# Tuning a nanobody against a DUF1127 protein

The target is a DUF1127 domain-containing protein from Starkeya novella.

Target sequence: MHTPTTIPPLTPRPAPAAERATERRRVDRENATRLARTYDERLQVMAKDVEHILARQDSVTPDDLATLGWTSAEIVEMSPEALNIVRARATRHAH

Starting nanobody, numbered sequentially along the chain: QVQLQESGGGLVQPGGSLRLSCAASGTGGRLFELGWYRQAPGKERELVASIFFTGKTDYAESVEGRFTISRDNVKNTLYLQMNSLKPEDTAMYYCRDDVSGSWGQGTQVTVSS

Folding the sequences together gives this model.
């Protein structure tokens, strides 16, 4: 138990705080890289799901993706880019 | 098949306002992305504004601050509020479902003194 007479408002160990801040930045960067790779993989799956739906009907809706098990958060976050992937492929296949 | 019907066009003086509507039918639910496009005589059809099912919007620079796109997901209806209209806004205005590529028939907006 530390005596109360010498404890500043900040931690008495500046190096550990500096180390934690540096480590947090490194960990945050590594997590962002991993999430970006996972995002790309999930994005391709969503784009494929969009294509499969369009093979059966004239359009696709957010509810169609929800029926396949995509969460609302995934649909909000990923659908703009997934739709663009499908559009780009459809343009090349319009040959 | 998605069907789109525009309404609300007309003749208005410079500085005036119009509100366009587009009713969507033939869909099983909310549409992902809807847009307003316009084509003036002798010019290419251009994007005016678009809105995603989340409410996220995008505007052409020429109309930003003057036009407001909105949608009613319950009615599957798209709106364009056009304020401070200028003669250069004169065009046929089209509603489009940007996923299926379906177009409405268009509604004429004419801004003239």
């Amino acid at each position: 138990m530390h005596t109360p007479t010498t404890i500043p408002p900040l931690t008495p160990r500046p190096a550990p705080a500096a180390e934690r801040a540096t480590e947090r930045r490194r960990v945050d960067r590594e997590n962002a890289t991993r999430l970006a790779r996972t995002y790309d993989e999930r994005l391709q799956v969503m784009a494929k799901d969009v294509e499969h739906i369009l093979a059966r009907q004239d359009s696709v809706t957010p509810d169609d993706l929800a029926t396949l098990g995509w969460t609302s958060a995934e649909i909000v976050e990923m659908s703009p880019e997934a739709l663009n992937i499908v559009r780009a492929r459809a343009t090349r296949h319009a040959h | 098949q998605v069907q789109l019907q525009e309404s609300g066009g007309g003749l208005v003086q410079p500085g005036g306002s119009l509100r366009l509507s587009c009713a969507a039918s033939g869909t099983g639910g909310r549409l992902f992305e809807l847009g307003w496009y316009r084509q003036a005589p002798g010019k290419e059809r251009e994007l005016v504004a678009s809105i995603f099912f989340t409410g996220k919007t995008d505007y052409a620079e020429s109309v930003e601050g003057r036009f407001t796109i909105s949608r009613d997901n319950v009615k599957n209806t798209l709106y364009l509020q056009m304020n401070s209209l200028k003669p250069e806004d004169t065009a046929m205005y089209y509603c489009r479902d940007d996923v299926s590529g379906s177009w409405g028939q268009g509604t004429q907006v004419t801004v003239s003194s």

All structures and binding outcomes here are computed predictions, not measurements.

## Design 1: T27→P/D98→L

In the binder, T27 of CDR1 grazes target T61, while D98 of CDR3 makes a backbone hydrogen bond to target R87. Looking at this pair, the predicted binding verdict is strongly favorable, and it becomes the incumbent, the best design so far.

P27 brushes target S59 and T61, and L98 keeps the hydrogen bond. These similar contacts don't explain the gain. Proline may stiffen CDR1, but neither mutation can be credited separately.

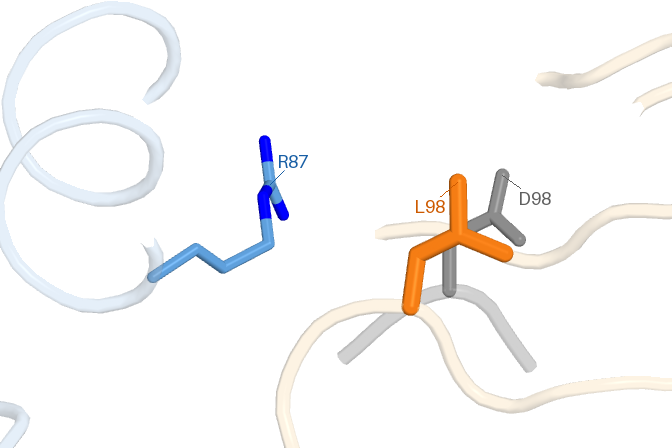
D98→L beside target R87, with the old side chain gray, the new one orange and target residues blue. Only one of the repeated predictions is pictured each time, with dashes for its possible hydrogen bonds; the description keeps to bonds found in a majority of the models.

## Design 2: F53→Y

Binder F53, in CDR2, rests against target P62, I75 and V76. Once F53→Y is adopted, the binder is predicted to bind more tightly, so the mutation joins the incumbent.

Y53 stays against P62 and I75, though no longer V76. Its hydroxyl may suit a partly exposed site, but no new bond accounts for the improvement.

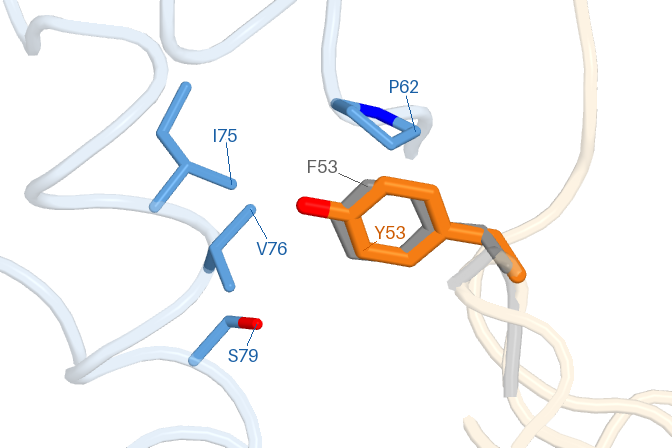
F53→Y among target P62, I75, V76 and S79.

## Design 3: Y53→R/T54→Y

Binder Y53 covers target P62 and I75, and its CDR2 neighbor T54 meets target V76. Carrying arginine and tyrosine there, the binder is expected to bind far worse than the incumbent.

No reliable placement on the target emerges. A charge may be unwelcome on this nonpolar patch, or the larger residue at 54 may crowd it.

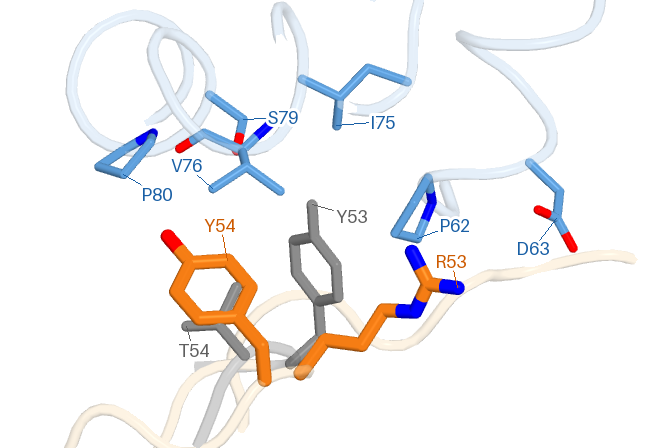
Y53→R/T54→Y laid onto the earlier pose, near target P62, I75 and V76.

## Design 4: V99→Y

Binder V99, in CDR3, nestles among target L54, V60 and L83. Looking at V99→Y, the computed verdict is strongly unfavorable.

The complex is too uncertain to read contacts from. A hydrophobic recess that suits compact valine probably lacks room for a ring tipped with a hydroxyl.

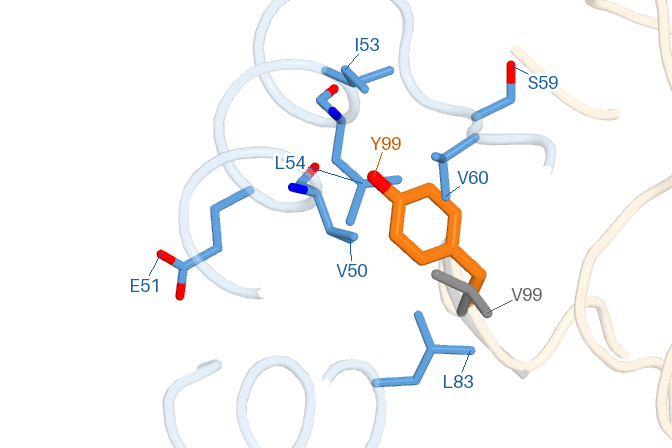
V99→Y overlaid on the earlier pose, with target L54, V60 and L83.

## Design 5: R30→K/V99→F

In the incumbent, R30 of CDR1 leans on target P62, and V99 contacts target L54, V60 and L83. With both mutations in place, the binder is predicted to hold the target much more loosely.

Its position is unresolved. Phenylalanine lacks tyrosine's hydroxyl, which hints that bulk is the trouble at 99, although the lysine could also contribute.

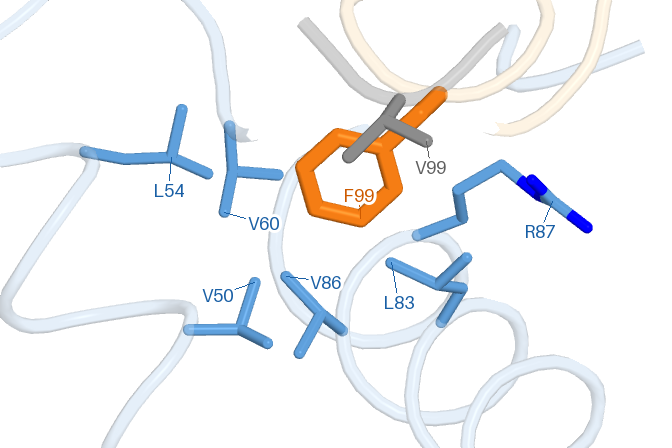
V99→F among target V50, L54, V60 and L83.

## Design 6: F32→W/L98→F

Binder F32, in CDR1, is surrounded by target V60, T61, P62, L65, I75, S79 and L83. Binder L98 has the backbone bond to target R87. Carrying these larger residues, the binder fares far worse than the incumbent in the prediction.

There is no dependable pose. Tryptophan may overfill the pocket, but this pair cannot separate its effect from that of F98.

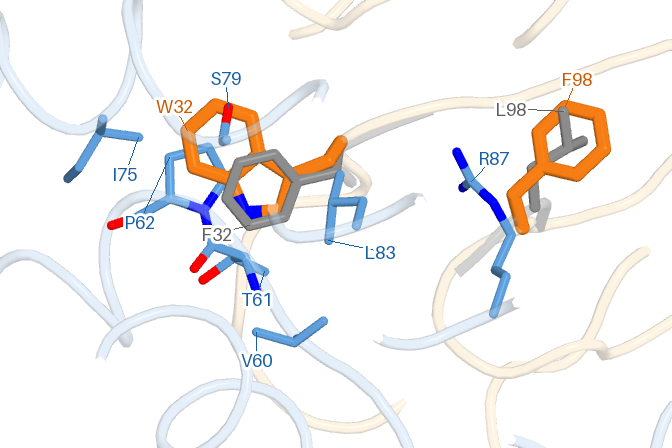
F32→W/L98→F laid onto the earlier pose, with target V60, P62, I75, L83 and R87.

## Design 7: F32→R

Binder F32 occupies the largely hydrophobic pocket lined by target V60, L65, I75 and L83. For arginine here, the predicted verdict is strongly unfavorable.

The binder finds no convincing placement. Burying a charge means stripping away its water, a cost these nonpolar walls are unlikely to repay.

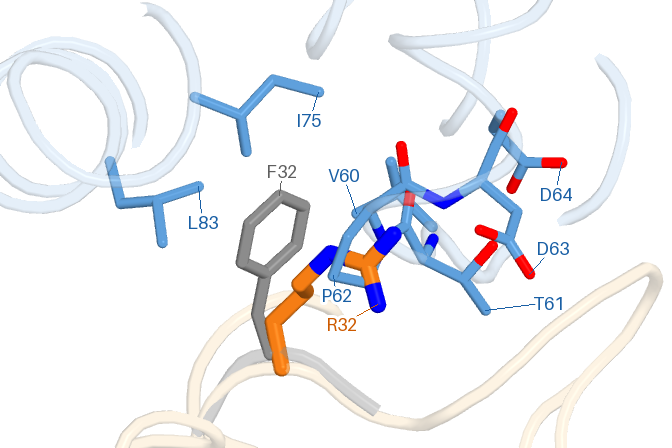
F32→R superimposed on the earlier pose, near target V60, P62, D63 and I75.

## Design 8: T54→F/L98→D

Binder T54 lies against target V76, while L98, bonded through the backbone to target R87, returns to its starting aspartate. Once this variant is adopted, modelled binding is much looser.

The new contacts cannot be assigned. The reversion may surrender some of design 1's gain, and a ring at 54 may crowd the target helix, but neither effect is isolated.

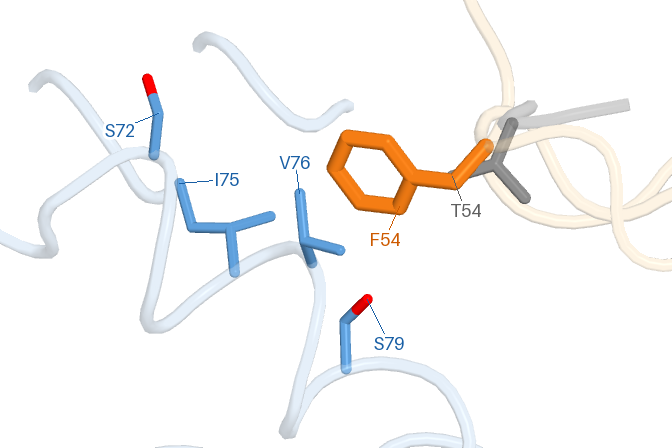
T54→F beside target S72, I75, V76 and S79.

## Design 9: L31→I/S100→D

Binder L31, in CDR1, skims target V60, and S100, in CDR3, just reaches target L54 and D58. Carrying both mutations, the binder is predicted to bind far worse than the incumbent.

Its pose is uncertain. Repulsion between the new aspartate and target D58 is plausible, though isoleucine's branching near the backbone could also disturb CDR1.

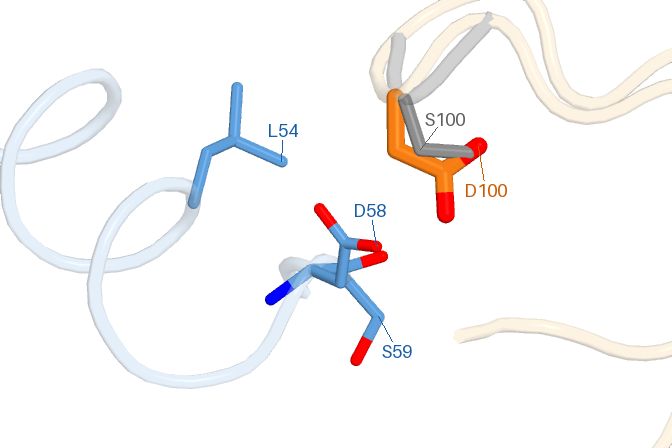
S100→D laid onto the earlier pose, near target L54, D58 and S59.

## Design 10: F32→W

Tryptophan now arrives alone, replacing the binder ring seated between target V60, P62, I75 and L83. Looking at F32→W, the computed verdict is strongly unfavorable.

Again no trustworthy complex forms, so this mutation suffices for a loss like that of design 6. The pocket appears to select for size and shape as well as hydrophobicity.

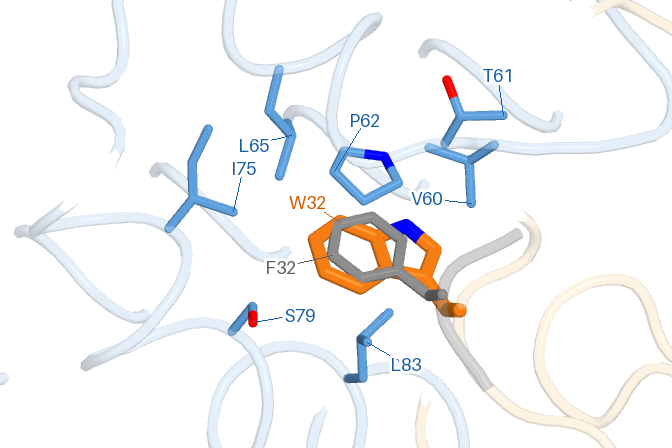
F32→W among target V60, P62, L65, I75 and L83.

## Design 11: S100→G

Binder S100 makes only glancing contact with target L54 and D58. Once glycine takes its place, the binder is predicted to bind more tightly, and S100→G is carried forward in the incumbent.

G100 brushes the same residues. Elsewhere, binder framework residue V2 gains a backbone hydrogen bond to target D58, while binder V99 loses its packing with target L54. Removing the side chain may let the binder's N-terminus settle against the target loop.

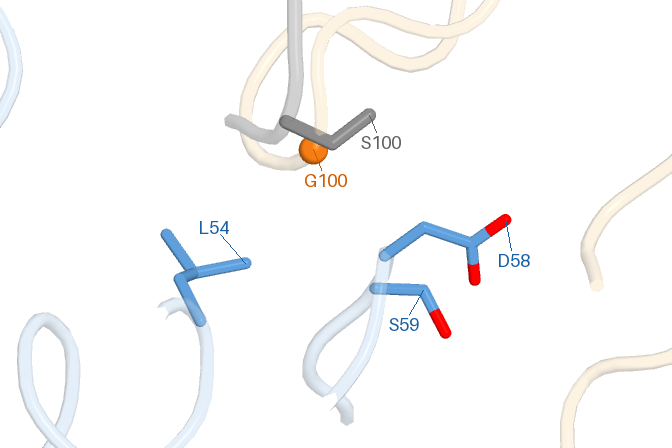
S100→G beside target L54, D58 and S59.

## Design 12: F32→S

Binder F32 bridges the target loop at V60 and the helical residues I75, S79 and L83. Carrying serine instead, the binder is expected to bind far worse than the incumbent.

No clear binding mode appears. A small polar group presumably leaves the pocket unfilled, forfeiting the ring's hydrophobic burial.

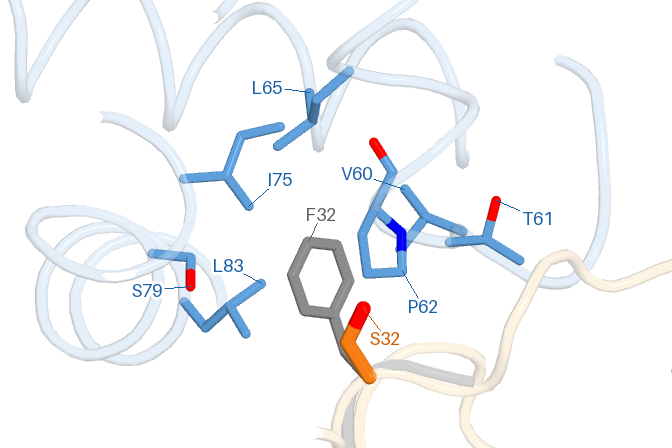
F32→S overlaid on the earlier pose, with target V60, L65, I75 and L83.

## Design 13: G100→D

Binder G100 lies at the fringe of target L54 and D58. For G100→D, the predicted verdict is strongly unfavorable.

D100 grazes target D58 and S59, and binder V2 loses its hydrogen bond to D58. Added bulk and like charges may together push the target loop away.

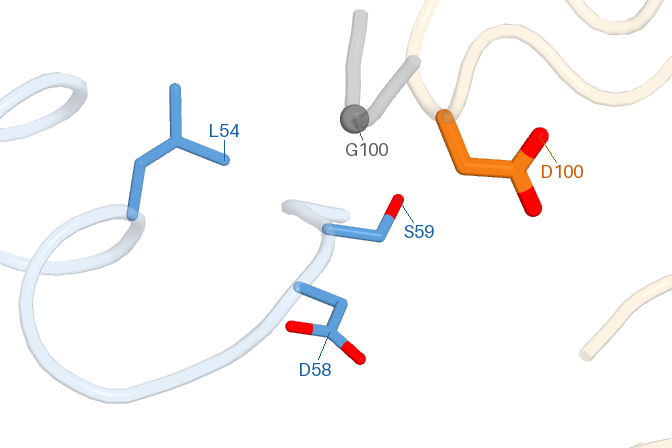
G100→D beside target L54, D58 and S59.

## Design 14: R30→W/V99→L

Binder R30 now only skims target T61 and P62, while V99 presses against target V60 and L83. With this pair adopted, the modelled binder holds the target much more loosely.

W30 remains peripheral and L99 adds contact with target L54, but the backbone bonds from binder V2 to target D58 and binder L98 to target R87 disappear. Either larger residue might wedge the partners out of alignment.

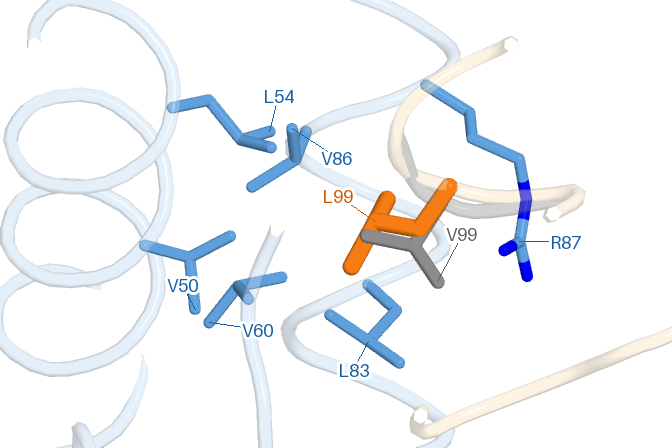
V99→L among target L54, V60, L83 and R87.

## Design 15: G100→T

Binder G100, lightly touching target L54 and D58, takes on an uncharged side chain. Carrying G100→T, the binder is predicted to bind worse than the incumbent.

T100 also brushes target S59, but binder V2's bond to D58 is lost. Serine, aspartate and threonine all lack that bond, suggesting that a side chain here obstructs it. Charge may explain aspartate's steeper penalty.

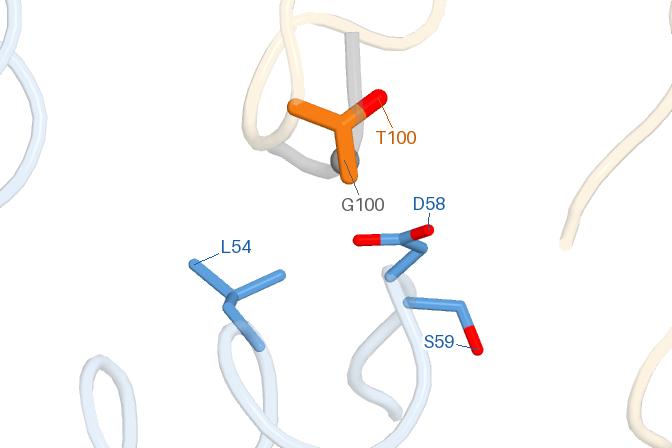
G100→T beside target L54, D58 and S59.

## Design 16: F32→W

This mutation returns, now alongside G100, with binder F32 still enclosed by target V60, L65, I75 and their neighbors. Looking at tryptophan in this setting, the computed verdict is strongly unfavorable.

The pose is once more unresolved. The CDR3 change apparently makes no extra room for a double ring.

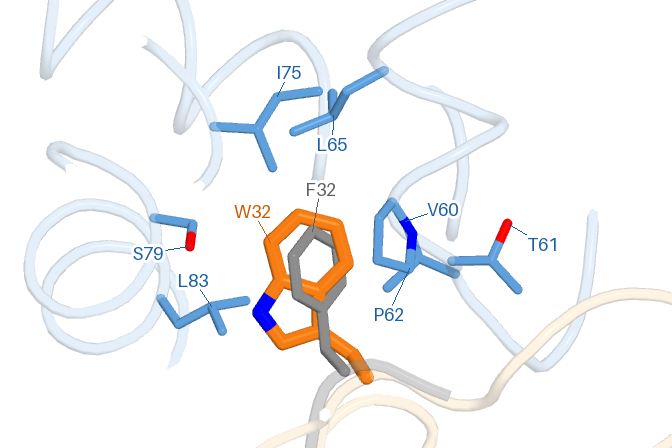
F32→W with target V60, P62, L65, I75 and L83.

## Design 17: F52→Y/G100→D

Binder F52, in CDR2, lies across target S79, P80 and L83, and G100 borders target L54 and D58. Once both are mutated, predicted binding is much weaker.

Y52 hydrogen-bonds to S79 and still meets P80 and L83, while D100 grazes D58. The pose shifts, however, costing binder V2 its bond to D58 and binder V99 its packing with target V60. Since G100→D alone causes a large loss, tyrosine's own effect remains unknown.

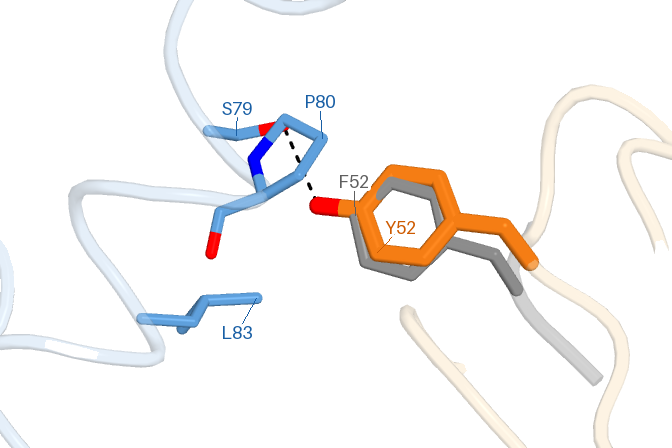
F52→Y against target S79, P80 and L83.

## Design 18: Y53→N

Binder Y53 sets its ring on target P62 and I75. Carrying asparagine there, the binder is expected to bind far worse than the incumbent.

N53 scarcely reaches P62. Binder F52 loses its packing with target S79, as does binder T54 with target V76, although binder V2 gains contact with target S59. The ring probably helps seat the whole CDR2 loop.

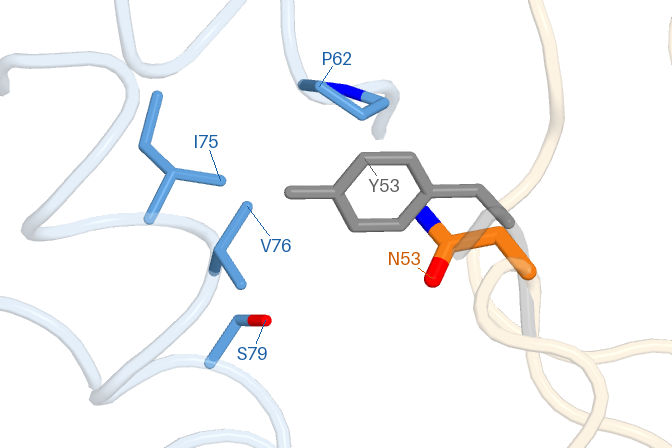
Y53→N among target P62, I75, V76 and S79.

## What this target wants

The best overall is design 11, T27→P/F53→Y/D98→L/S100→G. It has a confidently modelled interface and is predicted to bind far better than the start.

Its sequence: QVQLQESGGGLVQPGGSLRLSCAASGPGGRLFELGWYRQAPGKERELVASIFYTGKTDYAESVEGRFTISRDNVKNTLYLQMNSLKPEDTAMYYCRDLVGGSWGQGTQVTVSS

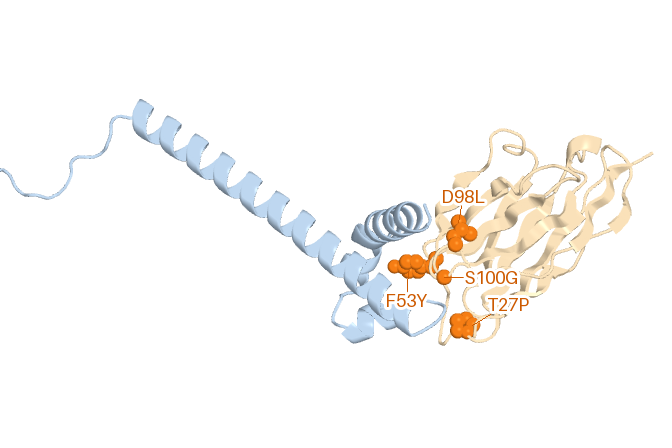
The final complex, with the target pale blue, the binder pale orange and side chains that differ from the start as orange spheres.

The predictions favor a closely fitted hydrophobic core. At its center, binder position 32 wants phenylalanine for the pocket around target V60, L65, I75 and L83, with tryptophan, arginine and serine all heavily penalized. CDR2 supplies F52 against target P80 and L83, a ring at 53, preferably tyrosine, against target P62 and I75, and compact T54 against target V76. Valine suits binder position 99. Every design enlarging 54 or 99 fares badly, though only V99→Y is tested alone.

Around that core, the favored design keeps a salt bridge from binder E33 and a backbone bond from binder L98 to target R87, plus the backbone bond from binder V2 to target D58. Binder P27 and L98 are supported only as a pair. The predictions favor glycine at 100, and argue against an acid near target D58 or extra bulk that comes at the expense of those backbone bonds.